# A helical minibinder and the surface of an EH domain

Target, an EH domain-containing protein from Euteleostomi: PGPTPISGSQQVPASETQTPGANAKKEMVKSKLPNTVLGKIWKLADIDKDGMLDDEEFALANHLIKVKLEGHELPSDLPAHLVPPSKRKIPE

Starting minibinder, 79 residues: SSKDAEIAAKFAIIKDIFEDLLDDEIEKLKNGEMSADEGKELINIVEDIIDNVKKLSPEKAEELRRMFEEKKAKIEAAS

The two are predicted to dock like this:
């Protein structure tokens, strides 16, 4: 058995708050992280360096927020395994 | 085109996020919860983002700049 996760399946009518960008905004406000930390996270997540985060880059930003909240240091460069598959240029 | 629609959608999200972060900063300055020096770092981040957006869409960069200048004026008034 091990079937359905029970409580997490509130499934969701919350379409207004489920976009990765809305989730990232919520996590940034909730995190209470300093602006320099949030700026570094934004710069790491902006893989294309176009100043804008797409859904996958927002998911990465949320991950980096959690890394920092867990007390770990942010990497100075984004490791390859954290690069979303759609942003990996080539050989994968 | 669909590329322009994707840029506009990403831009709207980013503008909303930074608008809210800047508004939060304005409120903290008004309440005495943040110094002007602390607010400077977010300003620098938004400046960098505008420069990057300009590479992709000068129009969207101008739109972001207009919002940003409005918020900067409020930050200075609240300081």
């Amino acid at each position: 058995p091990g079937p359905t996760p029970i409580s997490g399946s509130q499934q969701v009518p919350a379409s207004e708050t489920q976009t990765p960008g809305a989730n990232a905004k919520k996590e940034m406000v909730k995190s209470k992280l300093p602006n320099t930390v949030l700026g570094k996270i934004w710069k790491l997540a902006d893989i294309d360096k176009d100043g804008m985060l797409d859904d996958e880059e927002f998911a990465l930003a949320n991950h980096l927020i959690k890394v920092k909240l867990e007390g770990h240091e942010l990497p100075s460069d984004l490791p390859a395994h954290l690069v979303p598959p759609s942003k990996r240029k080539i050989p994968e | 085109s669909s590329k322009d629609a994707e840029i506009a959608a990403k831009f709207a999200i980013i503008k909303d996020i930074f608008e809210d972060l800047l508004d939060d900063e304005i409120e903290k300055l008004k309440n005495g919860e943040m110094s002007a020096d602390e607010g400077k770092e977010l300003i620098n981040i938004v400046e960098d983002i505008i420069d990057n957006v300009k590479k992709l869409s000068p129009e969207k960069a101008e739109e972001l700049r207009r919002m940003f200048e409005e918020k900067k004026a409020k930050i200075e008034a609240a300081s």

The site on the target includes the hydrophobic side chains of Trp42, Met52 and Phe58, along with Gly39 and Gly51. Its polar and charged residues include Lys25, Asn35, Lys43 and Asp50. The binder meets this surface with its first and second helices.

Every structure and every effect on binding described here is computed rather than measured. Each trial makes an edit to the incumbent, the best design so far, and is judged against it.

## The first helix against target Trp42, Met52 and Phe58

Trial 1 is I13K, which pushes predicted binding downward. Binder Ile13 rests against target Gly21 and Phe58, whereas the lysine variant cannot be placed reliably on the target. A flexible, charged side chain is presumably a poor substitute for compact hydrocarbon beside the phenyl ring.

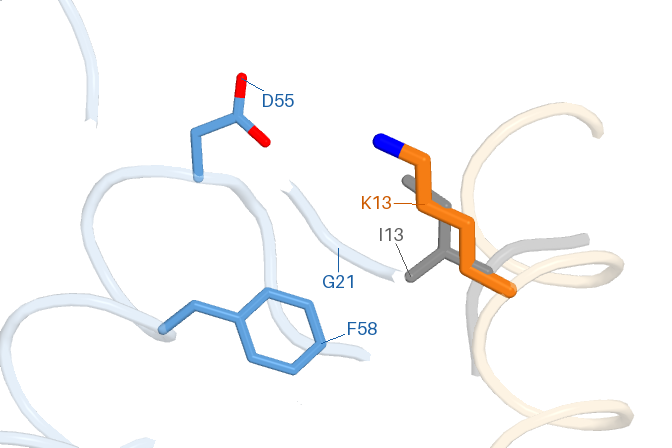
I13K is shown near target Gly21, Asp55 and Phe58, with the old side chain gray, the new one orange and target residues blue. In every panel, a dashed line is a polar contact in that particular model; the text counts only contacts that most of the models share.

Trial 2 is I14A, under which predicted binding is greatly improved. Binder Ile14 touches target Trp42 and Met52, while alanine keeps only the tryptophan contact. Elsewhere, binder Ile7 leaves target Met52, and binder Lys10 gains a salt bridge to target Asp50. The smaller side chain may let the helix settle where these charges can pair. I14A is carried forward.

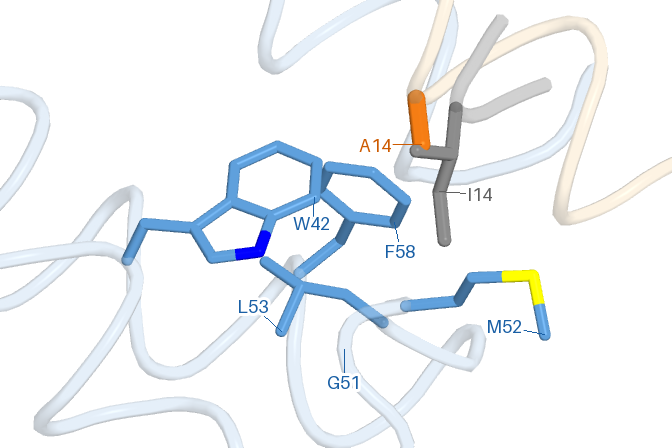
I14A is shown with target Trp42, Met52 and Phe58.

Trial 3, K10Y, is expected to leave the binder holding the target far less tightly. Binder Lys10 pairs with target Asp50 and lies along target Met52, Leu53 and Asp54; with tyrosine, no dependable bound arrangement emerges. Lysine offers a slender chain for packing and a positive tip, and a rigid, neutral ring probably cannot do both jobs.

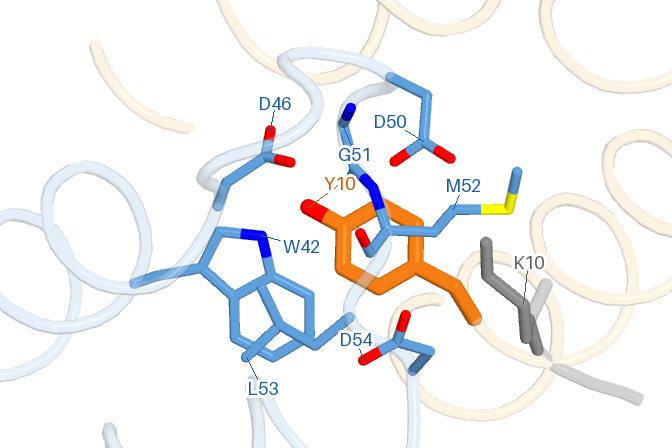
K10Y is laid onto the incumbent's pose beside target Asp50, Met52, Leu53 and Asp54.

In trial 4, the A14R variant, modelled with the target, is seemingly a much weaker binder. The contact between binder Ala14 and target Trp42 gives way to an uncertain placement of the binder. Since alanine outperforms both isoleucine and arginine, limited space is the simplest inference, with burial of a charge a possible further cost.

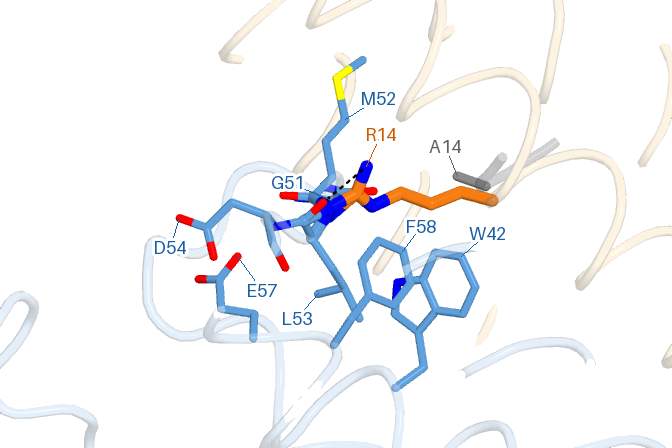
A14R is shown among target Trp42, Met52, Glu57 and Phe58.

## Around target Lys25 and the helix bearing Asn35

Trial 5 introduces D16Y, and in its presence computed binding appears sharply diminished. Binder Asp16 both touches target Lys25 and forms a salt bridge with it. Tyrosine still touches the lysine but cannot pair with its charge, which suggests that the charge is the valuable part.

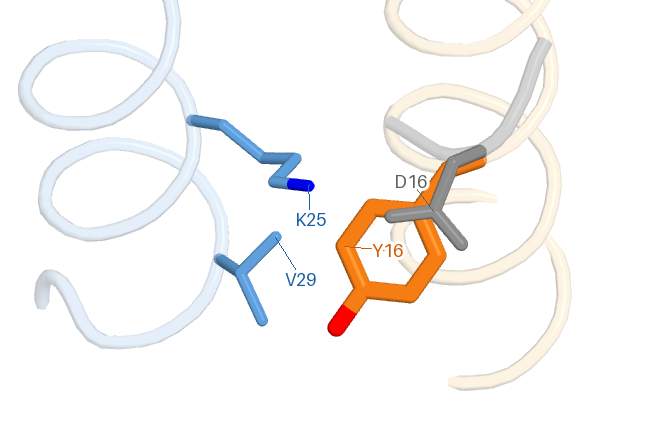
D16Y is shown with target Lys25 and Val29.

In trial 6, the L21Y variant's predicted engagement with the target fades markedly. Binder Leu21 fits against target Asn35 and Leu38 and makes a backbone hydrogen bond to that asparagine. The variant has no trustworthy bound structure to inspect, but a phenol ring may be too large for the space leucine fills.

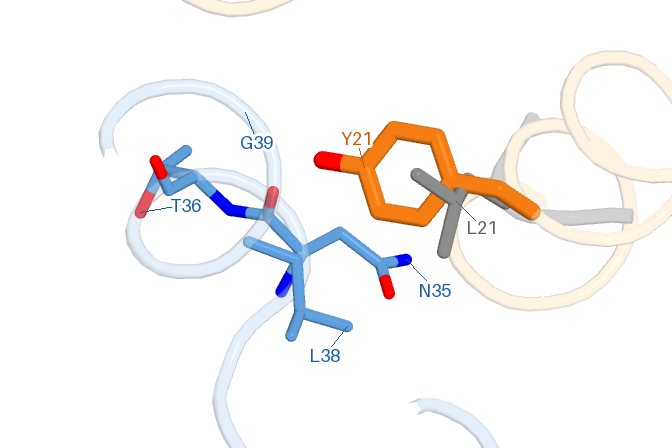
L21Y is overlaid on the incumbent's pose near target Asn35 and Leu38.

Trial 7, D16E, moves predicted binding basically nowhere. Like aspartate, binder Glu16 lies against target Lys25 and forms a salt bridge with it. Read alongside D16Y, this suggests that the position needs a negative charge and tolerates some variation in reach. The incumbent keeps aspartate.

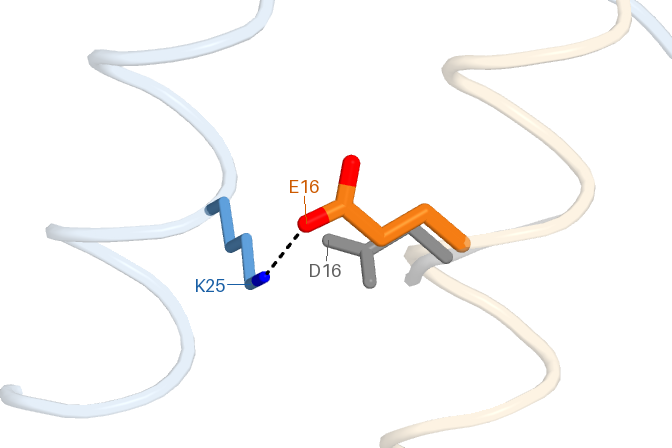
D16E is shown beside target Lys25.

Trial 8 is I45K, under which modelled binding is severely impaired. Binder Ile45, on the second helix, sits against target Gly39 and Lys43, and the variant's position on the target is unresolved. Glycine leaves a shallow patch that a branched hydrophobic residue can cover. Lysine probably covers it poorly while bringing like charges together.

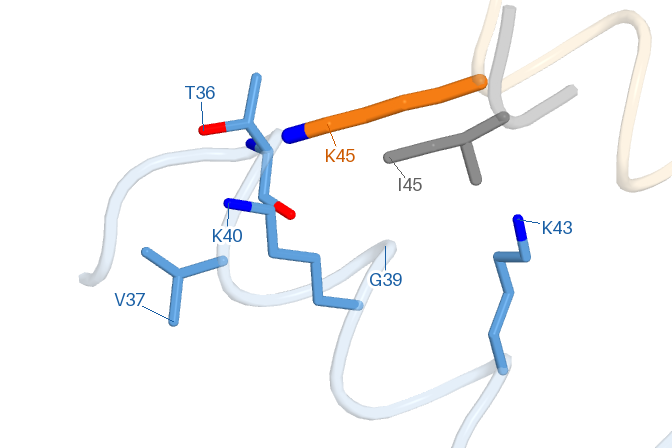
I45K is laid onto the incumbent's pose near target Gly39, Lys40 and Lys43.

Trial 9, L21H, is predicted to leave the binder attached much less tightly. As with tyrosine, no reliable complex replaces the one in which binder Leu21 meets target Asn35 and Leu38. Histidine is smaller than tyrosine, so bulk may be only part of the problem: both are flat rings with polar atoms, where leucine is branched and nonpolar.

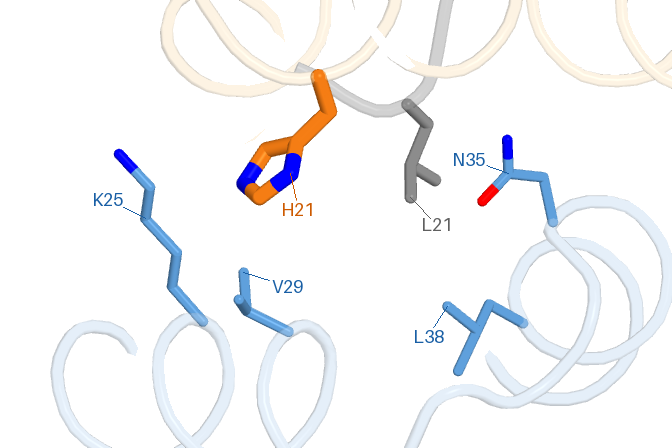
L21H is superimposed on the incumbent's pose with target Val29, Asn35 and Leu38.

In trial 10, the modelled L42T variant is seemingly no different as a binder. Binder Leu42 leans on target Asn35, whereas threonine only grazes target Asn35 and Thr36. The asparagine also loses its packing with binder Leu21 and its hydrogen bond with binder Asp24, but gains a hydrogen bond with binder Glu25. These changes may roughly cancel, and leucine stays.

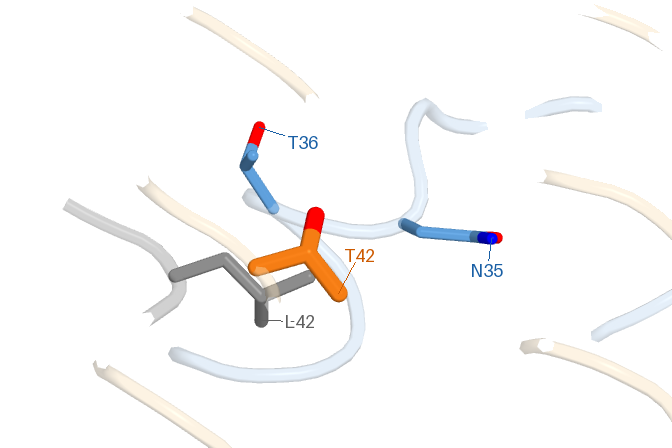
L42T is shown with target Asn35 and Thr36.

Trial 11 introduces F18D, and predicted binding appears greatly diminished. Binder Phe18 lies against target Trp42, while the aspartate variant finds no convincing seat. The likely cost is the exchange of an aromatic partner for a short carboxylate that prefers water to the tryptophan's face.

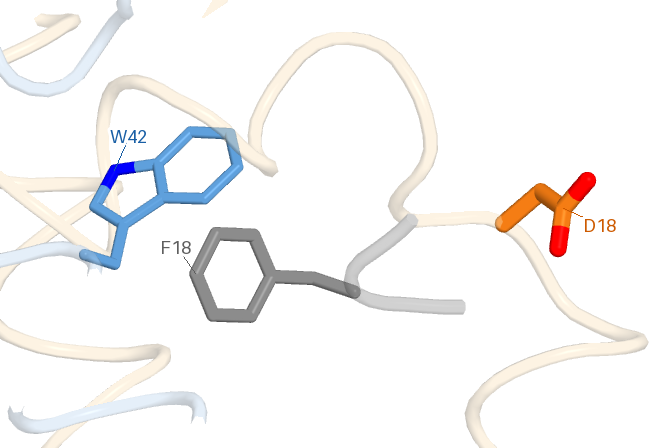
F18D is overlaid on the incumbent's pose beside target Trp42.

In trial 12, the I45Y variant's computed engagement with the target fades. Binder Tyr45 still covers target Gly39 but touches target Trp42 in place of Lys43. Binder Leu21 shifts its packing from target Asn35 to Val29, and both it and binder Asp24 lose their hydrogen bonds to the asparagine. The larger ring seems to fit at the expense of the first helix's contacts.

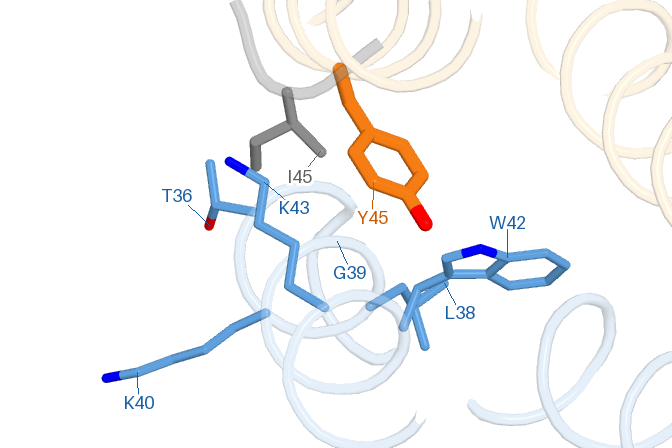
I45Y is shown with target Gly39, Trp42 and Lys43.

Trial 13, E25A, pushes predicted binding upward. Binder residue 25 only brushes target Asn35, whether it is glutamate or alanine. The gains lie elsewhere: binder Lys28 hydrogen-bonds to that asparagine, binder Met34 in the loop settles against it, and binder Leu42 reaches target Thr36. Alanine may give its neighbours room or steady the helix. E25A joins I14A in the incumbent.

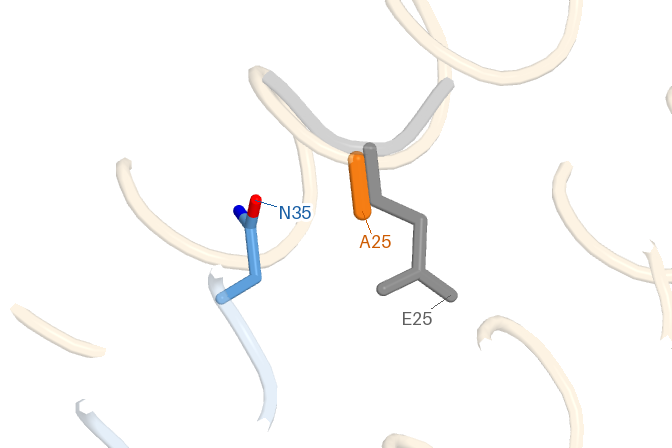
E25A is shown beside target Asn35.

## The second helix beside target Lys43 and the Asp50 loop

Trial 14, L56M, is expected to leave the binder holding the target about as tightly. Binder Leu56 and its methionine replacement both contact target Asp50 and Met52. Similar size and hydrophobicity plausibly make them interchangeable here, and the edit is not kept.

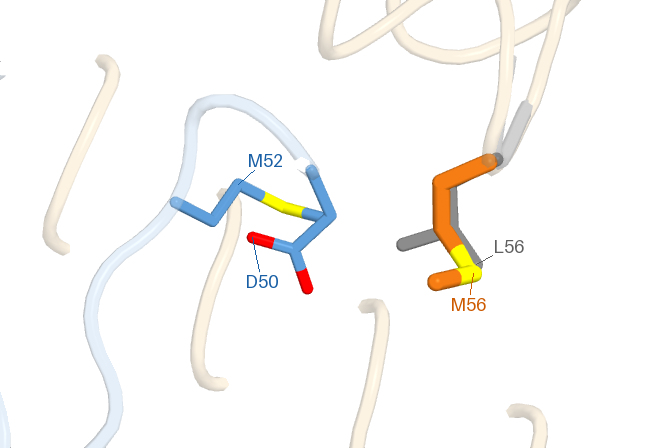
L56M is shown with target Asp50 and Met52.

In trial 15, the D48P variant, modelled in the complex, seems about equal as a binder. Binder Asp48 forms a salt bridge with target Lys43, whereas proline makes no lasting target contact. A new hydrogen bond from binder Lys55 to the backbone of target Lys49 may compensate. Proline usually strains a helix, however, and the contacts do not explain why it is tolerated. Aspartate stays.

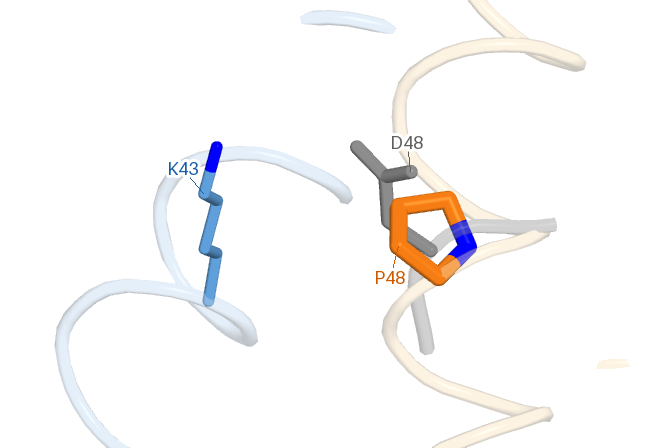
D48P is shown beside target Lys43.

Trial 16 is L56A, under which predicted binding is improved. Binder Ala56 retains leucine's contact with target Asp50 and gives up target Met52. No new contact accounts for the gain, though a short side chain may sit more easily against the loop than leucine or methionine does. L56A is carried forward.

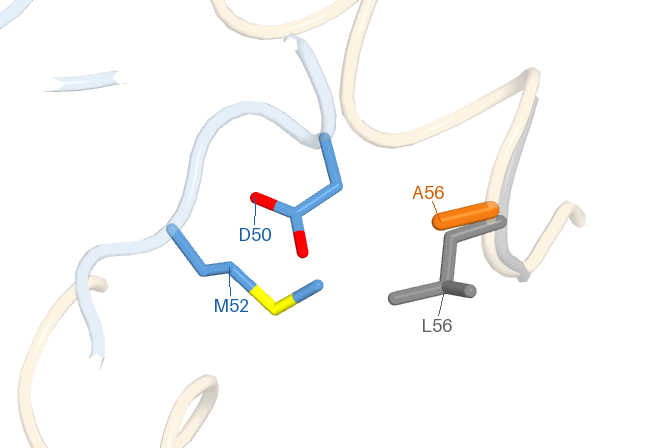
L56A is shown with target Asp50 and Met52.

## Between target Lys25 and Trp42

Trial 17 introduces I17Q, and in its presence modelled binding appears diminished. Binder Ile17 spans target Lys25, Trp42 and Phe58. Glutamine keeps the tryptophan contact and hydrogen-bonds to the backbone of target Lys26 and Met28. Binder Ala14 now reaches target Met52, and binder Leu21 and Asp24 reach target Val29, but binder Asp16 and Asp20 lose their salt bridges to target Lys25. The new contacts apparently do not repay the lost packing and charge pairing.

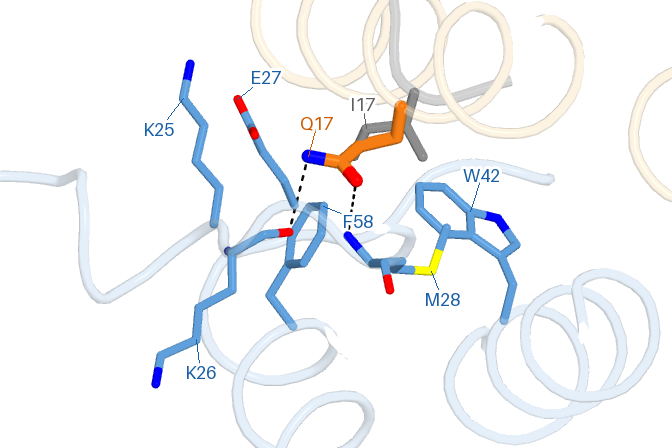
I17Q is shown among target Lys25, Lys26, Met28, Trp42 and Phe58.

## The interface as a whole

The best design of the series carries I14A/E25A/L56A. Its interface is modelled with confidence, and it is predicted to bind far better than the start.

Its sequence: SSKDAEIAAKFAIAKDIFEDLLDDAIEKLKNGEMSADEGKELINIVEDIIDNVKKASPEKAEELRRMFEEKKAKIEAAS

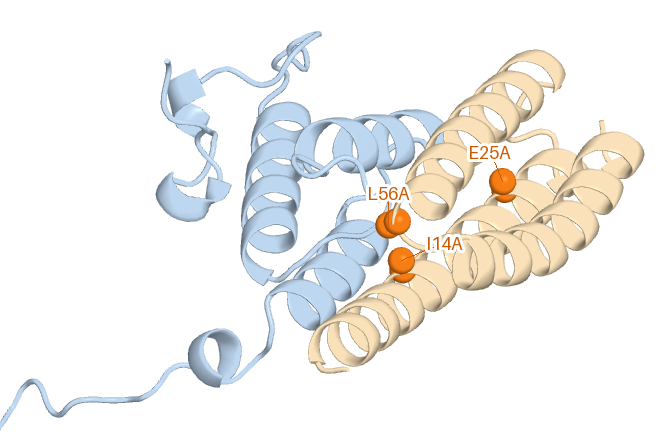
The final complex is shown with the target pale blue, the binder pale orange and the side chains that differ from the start as orange spheres.

The predictions favor a hydrophobic centre, with binder Ile13, Ile17 and Phe18 covering the patch formed by target Trp42 and Phe58. Branched aliphatic residues extend it: binder Leu21 against target Asn35 and Leu38, and binder Ile45 over target Gly39. Around this centre they favor complementary charges, with lysine at binder position 10 for target Asp50 and either acidic residue at binder position 16 for target Lys25. Binder positions 42 and 48 look more forgiving, although each is tested with only one substitute.

At binder positions 14, 25 and 56, the predictions favor alanine over the larger residues tried, most strongly at 14, beside target Trp42. They disfavor charged or polar replacements in the hydrophobic centre, aromatic rings at binder positions 21 and 45, and tyrosine in place of the charges at binder positions 10 and 16.